Side-chain changes in a nanobody against an ImmA/IrrE family metallo-endopeptidase

The target was an ImmA/IrrE family metallo-endopeptidase from Sporolactobacillus, or possibly one domain of it: MSSRIDQIVAAHIKRFKTNDPFKIAAANNIMVKFWTFSNNEVFGIYRYERRNRFVFINRNLPISQQIFTCGHEVFHALYHTRMNTLFLSKNTLYPVGRFEREASEYSTKLLLYGISKNSDMTKESVCKEYGIPYEMQQYM

The starting binder was a nanobody of 113 residues: QVQLQESGGGLVQPGGSLRLSCAASGTISSINGMGWYRQAPGKERELVASISASDIELYAESVEGRFTISRDNVKNTLYLQMNSLKPEDTAMYYCRDRYDPSWGQGTQVTVSS

Backbone model:
């Protein structure tokens, strides 16, 4: 049975013709910037300010995690628009809140959309390759 | 399915340059992100450069400022310009479409004095 997030991902793929979160951001006038944070615990932030939607991605992350973070924050920009959010590499409690779970679930399913299922890769190795947090394996 | 063929590797001295090419059998431009990966002996493959469908270029810290990813959508070819090469860059290099988990044969880059 398709979840709400599954339906959103399918609709976005159909509408934007891509699983690339940077292109989805551009198509929706979401401003993506790369910033230096003091440590790698901060993956990114989403800010709504003066009617502009800003996504800030930690430039010190590995590439795969930067891409995942973009998808995560784009979901906030589209579905949690009026919230200012902070995305951390690890929470004290998992899942901490519905909004962060939804954003990570979206990014996970977006990035894996259309991936060949005949791969010999384990869920763990797929998560590592695509920058997906380990706990998101349950949504794969 | 997009099929990819890497080429352009070789033996170079430290400080030298190489340009890798990745010829694709299908469109590599507007739908998918593409990337260059490398694998040194005894190590896991790592993504060193990525270009998004909107032409956002991302680089691993170890190669930033030295490597440049680009693509030619007319020729369906992905490139990696590697400058200021170091012995640590020695590896088998692979290109890949983010949608397709399969790997090609790769092209060897060896940086040695």
């Amino acid at each position: 049975m398709s979840s709400r997030i599954d339906q959103i991902v399918a609709a976005h793929i159909k509408r934007f013709k891509t699983n690339d979160p940077f292109k989805i951001a551009a198509a929706n006038n979401i401003m993506v910037k790369f910033w230096t944070f003091s440590n790698n615990e901060v993956f990114g932030i989403y800010r709504y300010e003066r009617r502009n939607r800003f996504v800030f991605i930690n430039r010190n992350l590995p590439i795969s995690q930067q891409i995942f973070t973009c998808g995560h924050e784009v979901f906030h920009a589209l579905y949690h628009t009026r919230m200012n959010t902070l995305f951390l590499s690890k929470n004290t409690l998992y899942p901490v809140g519905r909004f962060e779970r939804e954003a990570s679930e979206y990014s996970t399913k977006l990035l894996l959309y259309g991936i060949s299922k005949n791969s010999d890769m384990t869920k763990e190795s797929v998560c590592k390759e695509y920058g997906i947090p380990y706990e998101m394996q349950q949504y794969m | 399915q997009v099929q990819l063929q890497e080429s352009g590797g070789g033996l170079v001295q430290p400080g030298g340059s190489l340009r890798l090419s990745c010829a694709a059998s299908g469109t590599i431009s507007s739908i998918n992100g593409m990337g260059w990966y490398r694998q040194a002996p005894g190590k896991e493959r790592e993504l060193v450069a990525s270009i998004s469908a909107s032409d956002i270029e991302l680089y691993a810290e170890s190669v930033e400022g030295r490597f440049t990813i680009s693509r030619d959508n007319v020729k369906n070819t992905l490139y990696l310009q590697m400058n200021s090469l170091k012995p640590e860059d020695t590896a088998m290099y692979y290109c890949r479409d983010r949608y397709d988990p399969s790997w090609g044969q790769g092209t060897q880059v060896t940086v040695s004095s």

The site lay mostly on helices, which supplied target residues F22, K23, I63, Q66, I67 and K128 to Y130, with F34 on a strand and K17 to D20 in a loop. The nanobody's CDR2 covered the hydrophobic patch formed by F22, F34, I63 and I67. CDR1 reached target T18, CDR3 extended toward E129 and Y130, and framework residue E44 paired with target K128.

All structures and effects described here were predicted by computer, and none was measured. Residues are numbered sequentially along each chain, without an antibody numbering scheme. In each round, a script made mutations in the nanobody, and the variant was compared with the best design so far, called the template.

Round 1 applied A53H/R98L/Y99H to the starting design. In CDR2, A53 lay against target D20 and K23 and made a backbone hydrogen bond to D20. In CDR3, R98 rested on target I67 and had a backbone hydrogen bond with Y130, while Y99 touched N19. Predicted binding was far weaker, and the template was kept. The variant could not be placed reliably on the target. Histidine may have been too large for the alanine's space, but any of the three mutations could have been responsible.

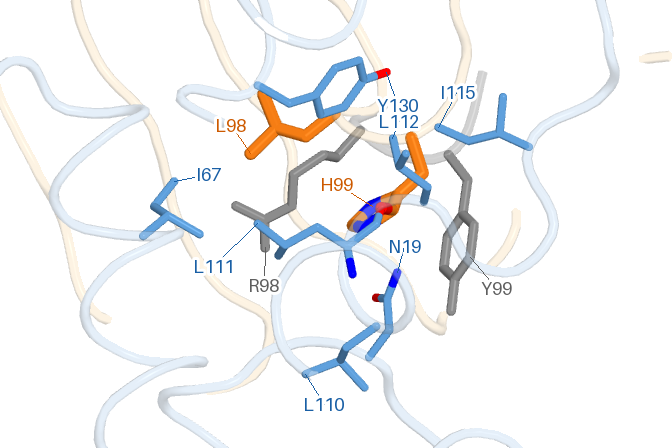
Y99H and R98L near target N19, I67 and Y130, with old side chains in gray, new ones in orange and target residues in blue. The close-ups each come from a single predicted structure, whose polar contacts are dashed; only those that persist from model to model count as bonds in the text.

Round 2 introduced I31D/G33S/S54V. In CDR1, I31 made a backbone hydrogen bond to target T18 and G33 had no lasting contact, while S54 of CDR2 touched K23. The variant was predicted to bind better and became the template. D31 retained the backbone bond and added a salt bridge to target K23, and S33 hydrogen-bonded to D20. V54 reached F22 as well as K23, and binder L58 picked up Q66. Polar groups had found polar partners and valine had extended the hydrophobic cover, so each mutation may have contributed.

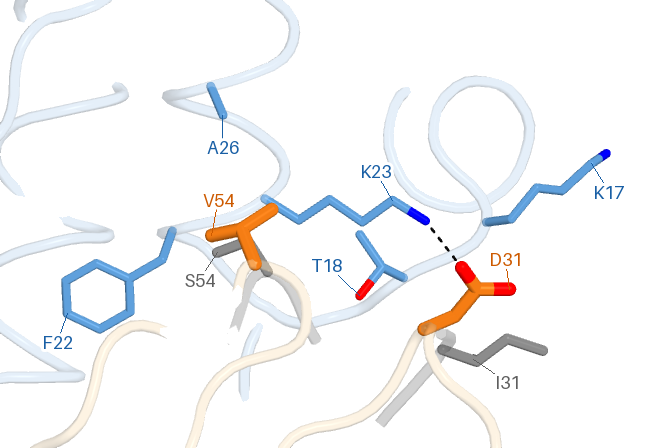
S54V and I31D beside target T18, F22 and K23.

Round 3 made the single mutation Y99S, removing the ring that lay against target N19. The result was a predicted gain, and S99 was carried forward. The serine only grazed target N19 and I115. Binder P101 now met I115, while S33 lost its hydrogen bond to D20 and R98 its packing against Y130. These contacts did not readily explain the gain, although a smaller residue may have let CDR3 settle more comfortably.

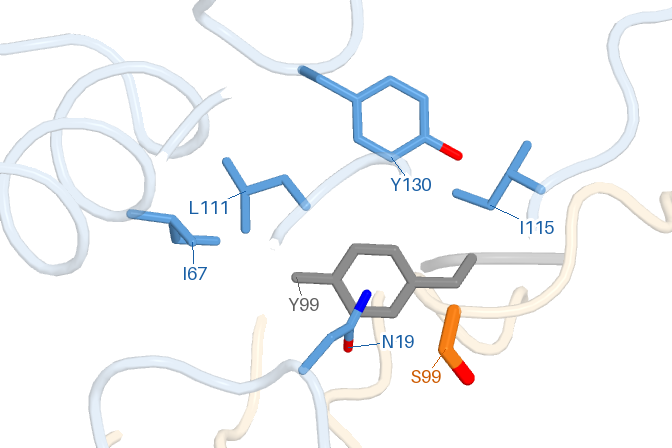
Y99S among target N19, I115 and Y130.

In round 4 the mutations were D31W/N32I/I56L. D31 held the backbone bond to target T18 and the salt bridge to K23, N32 brushed K17 and T18, and I56 sat on F22 and F34. The predicted effect was negative, so the template stood. W31 kept the backbone bond but could not form the salt bridge, and I32 had no persistent contact. L56 met the same rings as isoleucine had, and S99 gained a hydrogen bond to target N19. Losing the charge pair was a plausible cause, though it was not tested alone.

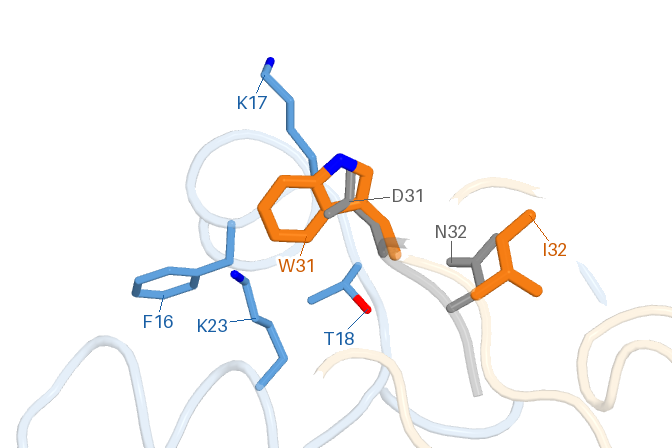
D31W and N32I near target K17, T18 and K23.

Round 5 combined D31G/L58A/R98N. D31 engaged target T18 and K23, L58 lay among F22, F34, I63, Q66 and I67, and R98 leaned on I67. This variant was predicted to bind much worse and was discarded. No dependable model of the complex emerged. All three side chains had been shortened, which probably removed support in several places, including the middle of the hydrophobic patch.

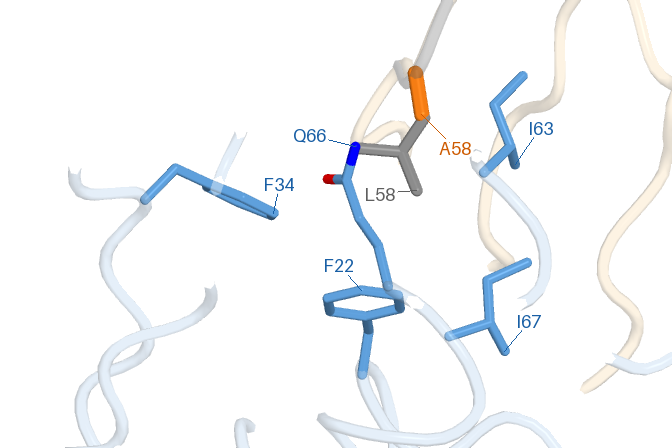
L58A among target F22, F34, I63, Q66 and I67, with the variant laid onto the earlier design's pose.

Round 6 changed only the leucine in the middle of that patch, with L58Q. A large predicted loss followed, and leucine was retained. The nanobody adopted a different pose, in which Q58 touched target D20 in place of the leucine's partners and binder Y37 hydrogen-bonded to E129. Glutamine is close to leucine in size, but burying its amide among phenylalanines and isoleucines would leave it short of hydrogen-bond partners. That cost probably made the original pose unfavorable.

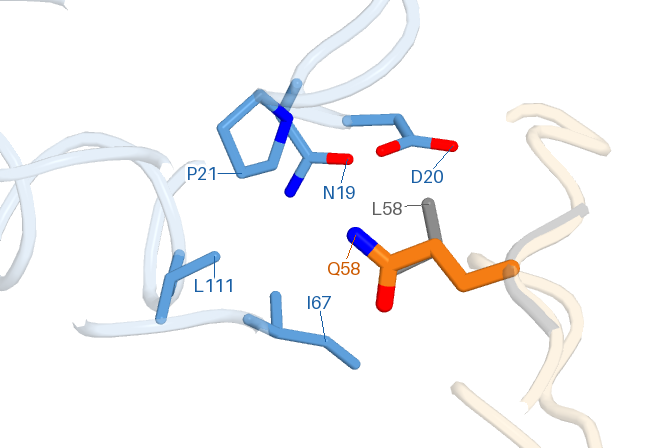
L58Q near target N19, D20 and I67, with the old binder laid onto the new pose.

Round 7 tested S52Y, at a CDR2 position where serine lay against target F22. Predicted binding became far weaker, and the template did not change. The position of the variant on the target was left uncertain. Two aromatic rings can stack favorably, but only if there is room, and the space beside F22 was probably too narrow for tyrosine.

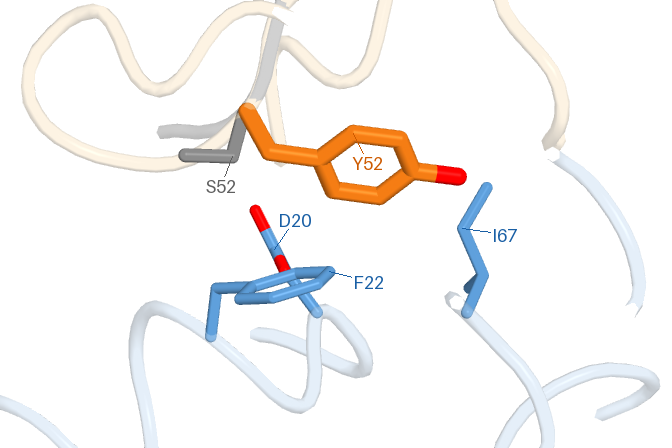
S52Y next to target D20, F22 and I67.

The mutation in round 8 was Y59R, replacing a CDR2 tyrosine that had only marginal contact with target I63. The variant was predicted to bind worse and was set aside. R59 was just as marginal against I63, so the contacts gave no explanation. The tyrosine may have helped support the nanobody's own structure.

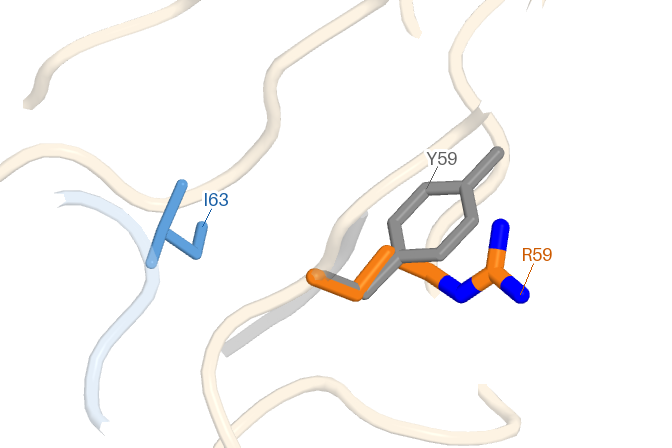
Y59R beside target I63.

Round 9 introduced I56F, where isoleucine rested on target F22 and F34. The predicted effect was strongly negative, and I56 stayed. F56 touched the same residues, and binder R98 regained its packing against Y130. A rigid, larger ring may have fitted between the target's phenylalanines less well than a branched aliphatic chain. Keeping the same partners was evidently no guarantee of an equally good fit.

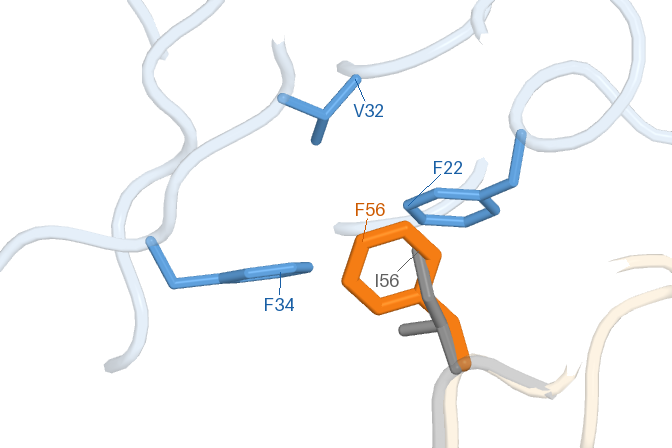
I56F with target F22, V32 and F34.

Round 10 examined R98W in CDR3, where arginine lay along target I67. The variant was predicted to bind far worse and was not kept. W98 contacted both I67 and Y130, and binder S33 recovered its hydrogen bond to D20, so the added contacts did not account for the outcome. Arginine offers a flexible hydrocarbon stem and a charged tip that can stay in water, which may have suited this spot better than a broad ring.

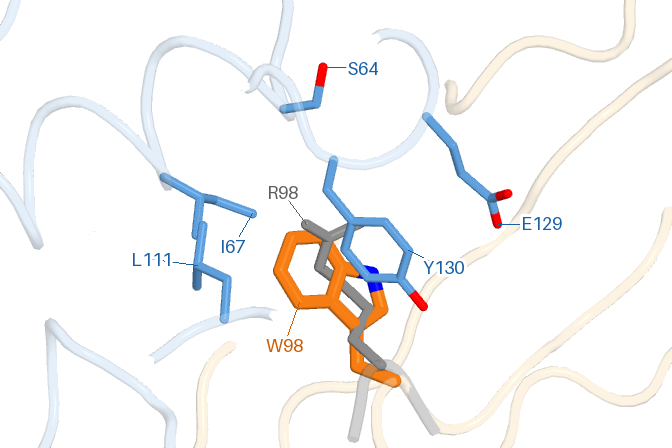
R98W near target I67, E129 and Y130.

Round 11 brought together S50V/L58I/R98I. S50 of CDR2 skimmed target I63 and I67, L58 filled the hydrophobic patch, and R98 touched I67. The outcome was a large predicted loss, leaving the template in place. No trustworthy placement was found. All three new residues branch at the beta carbon, and bulk so near the backbone may have fitted poorly despite being hydrophobic. Their separate effects were unknown.

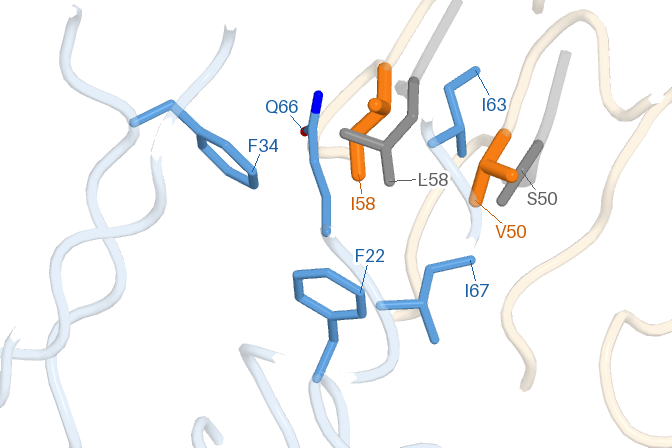
L58I and S50V facing target F22, F34, I63 and I67.

In round 12 the template received D31K/R98T/P101F. D31 engaged target T18 and K23, R98 lay on I67, and P101 of CDR3 met I115. Predicted binding was much weaker, and the mutations were dropped. K31 kept the backbone bond to T18 and touched K17, but put a positive charge near these target lysines and gave up the salt bridge to K23. T98 lost I67 and only brushed N19 and Y130. F101 spread across I115, V126 and Y130, yet any benefit from that was apparently outweighed.

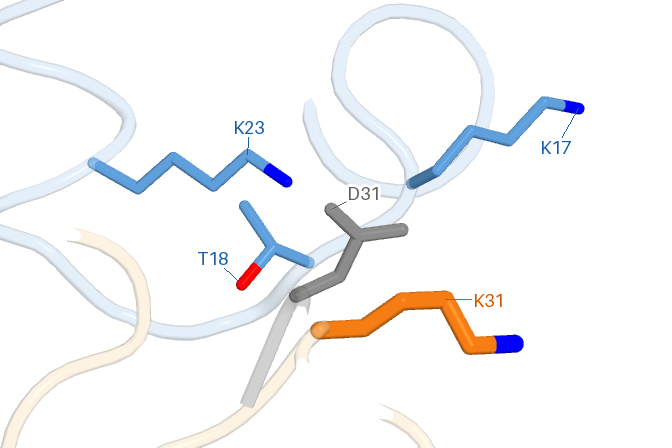
D31K near target K17, T18 and K23.

Round 13 applied S29T/S50N/R96K. S29 of CDR1 had no regular contact with the target, and S50 skimmed I63 and I67. R96 of CDR3 formed a salt bridge with target E129 and a hydrogen bond with Y130. The predicted effect was positive, and this variant became the template. T29 stayed clear of the target, N50 made the same light contacts as serine, and K96 only grazed E129. Binder S33 now lay against D20, while P101 left I115. The contacts did not explain the gain, but they suggested that the salt bridge to E129 was dispensable.

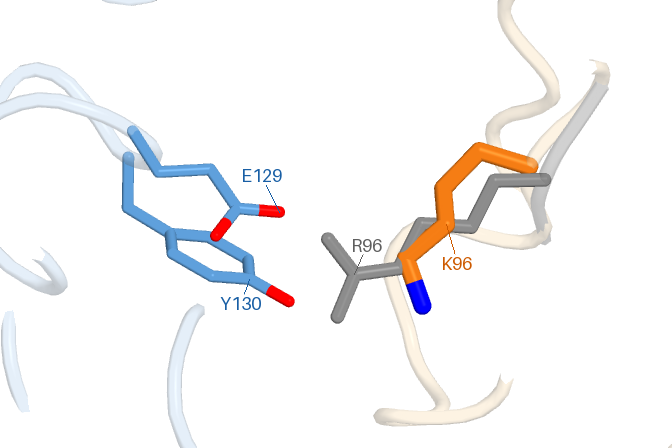
R96K beside target E129 and Y130.

Round 14 made S52D/L58K/D100R in the new template. S52 touched target F22, L58 lay among F22, F34, I63 and Q66, and D100 of CDR3 was in faint contact with I115. The variant was predicted to bind far worse and was rejected. Its arrangement on the target could not be resolved. Lysine would have put a charge in the patch that had disfavored glutamine, and aspartate at 52 might have been repelled by target D20, though neither was tried alone.

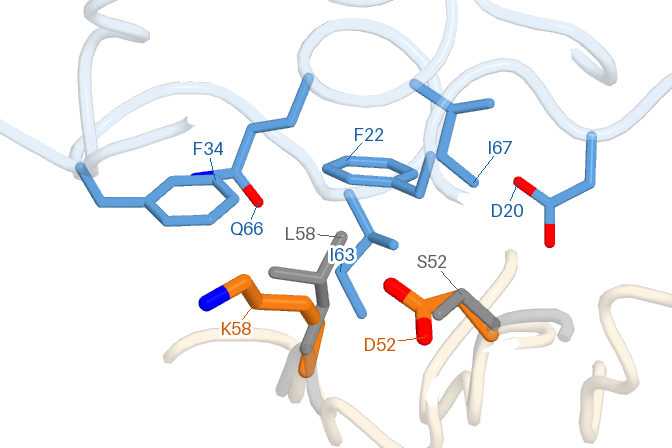
L58K and S52D near target D20, F22, F34 and I63.

Round 15 tested N32R/S52R/L58I. N32 lightly touched target T18, S52 lay against F22, and L58 occupied the hydrophobic patch. A large predicted loss resulted, and the template was unchanged. Again there was no reliable model of the complex. Arginine at 52 may have been too large, as tyrosine seemed to be, and isoleucine may not have reproduced the shape of leucine at 58.

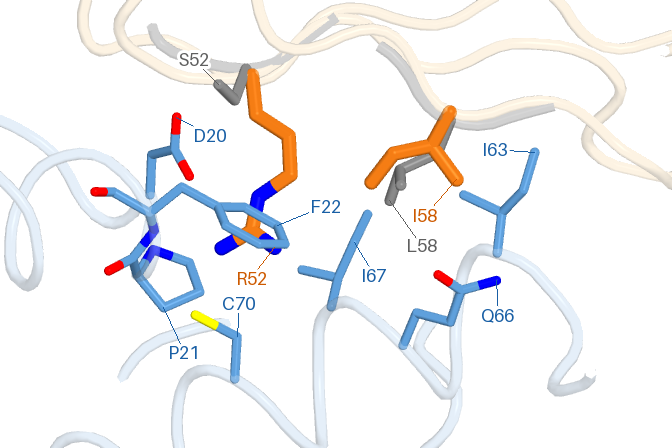
L58I and S52R near target D20, F22, I63 and I67, with the variant laid onto the earlier design's pose.

The best design was the template from round 13, carrying S29T/I31D/G33S/S50N/S54V/R96K/Y99S. It was predicted to bind far better than the starting nanobody, and its interface was modelled with confidence.

Its sequence was: QVQLQESGGGLVQPGGSLRLSCAASGTITSDNSMGWYRQAPGKERELVANISAVDIELYAESVEGRFTISRDNVKNTLYLQMNSLKPEDTAMYYCKDRSDPSWGQGTQVTVSS

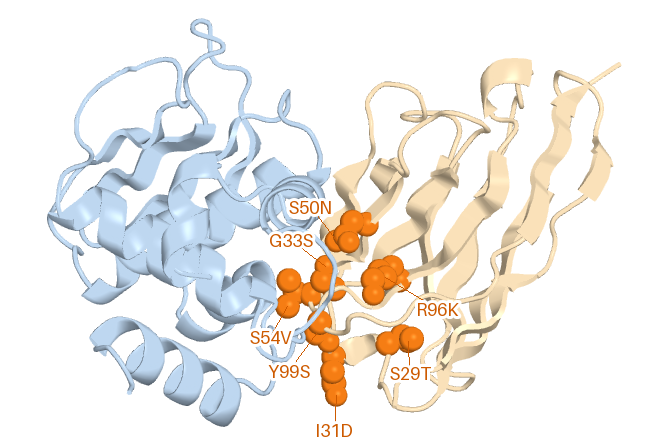
The final complex, with the target in pale blue, the binder in pale orange and side chains that differ from the start as orange spheres.

The predictions favored a binder that covered target F22, F34 and I63 with compact aliphatic side chains: leucine at 58 and isoleucine at 56, flanked by L47 and V54. They favored small residues nearby, with serine at 52 against F22 and alanine at 53 against D20 and K23. Arginine at 98 lay on target I67 and Y130, and every variant that replaced it was predicted to bind far worse, although only tryptophan was tried alone. Serine was preferred to tyrosine at 99, and tyrosine to arginine at 59.

Around this core, the favored design kept backbone hydrogen bonds from binder positions 31 and 53 to target T18 and D20, along with the salt bridge from binder E44 to target K128. Aspartate at 31 appeared to suit the neighboring target lysines, although its salt bridge to K23 was not a steady feature of the final model. The changes to avoid, by these predictions, were a polar or charged side chain at 58, bulk at 52, and an aromatic ring at 56 or 98, even where the ring kept or added contacts.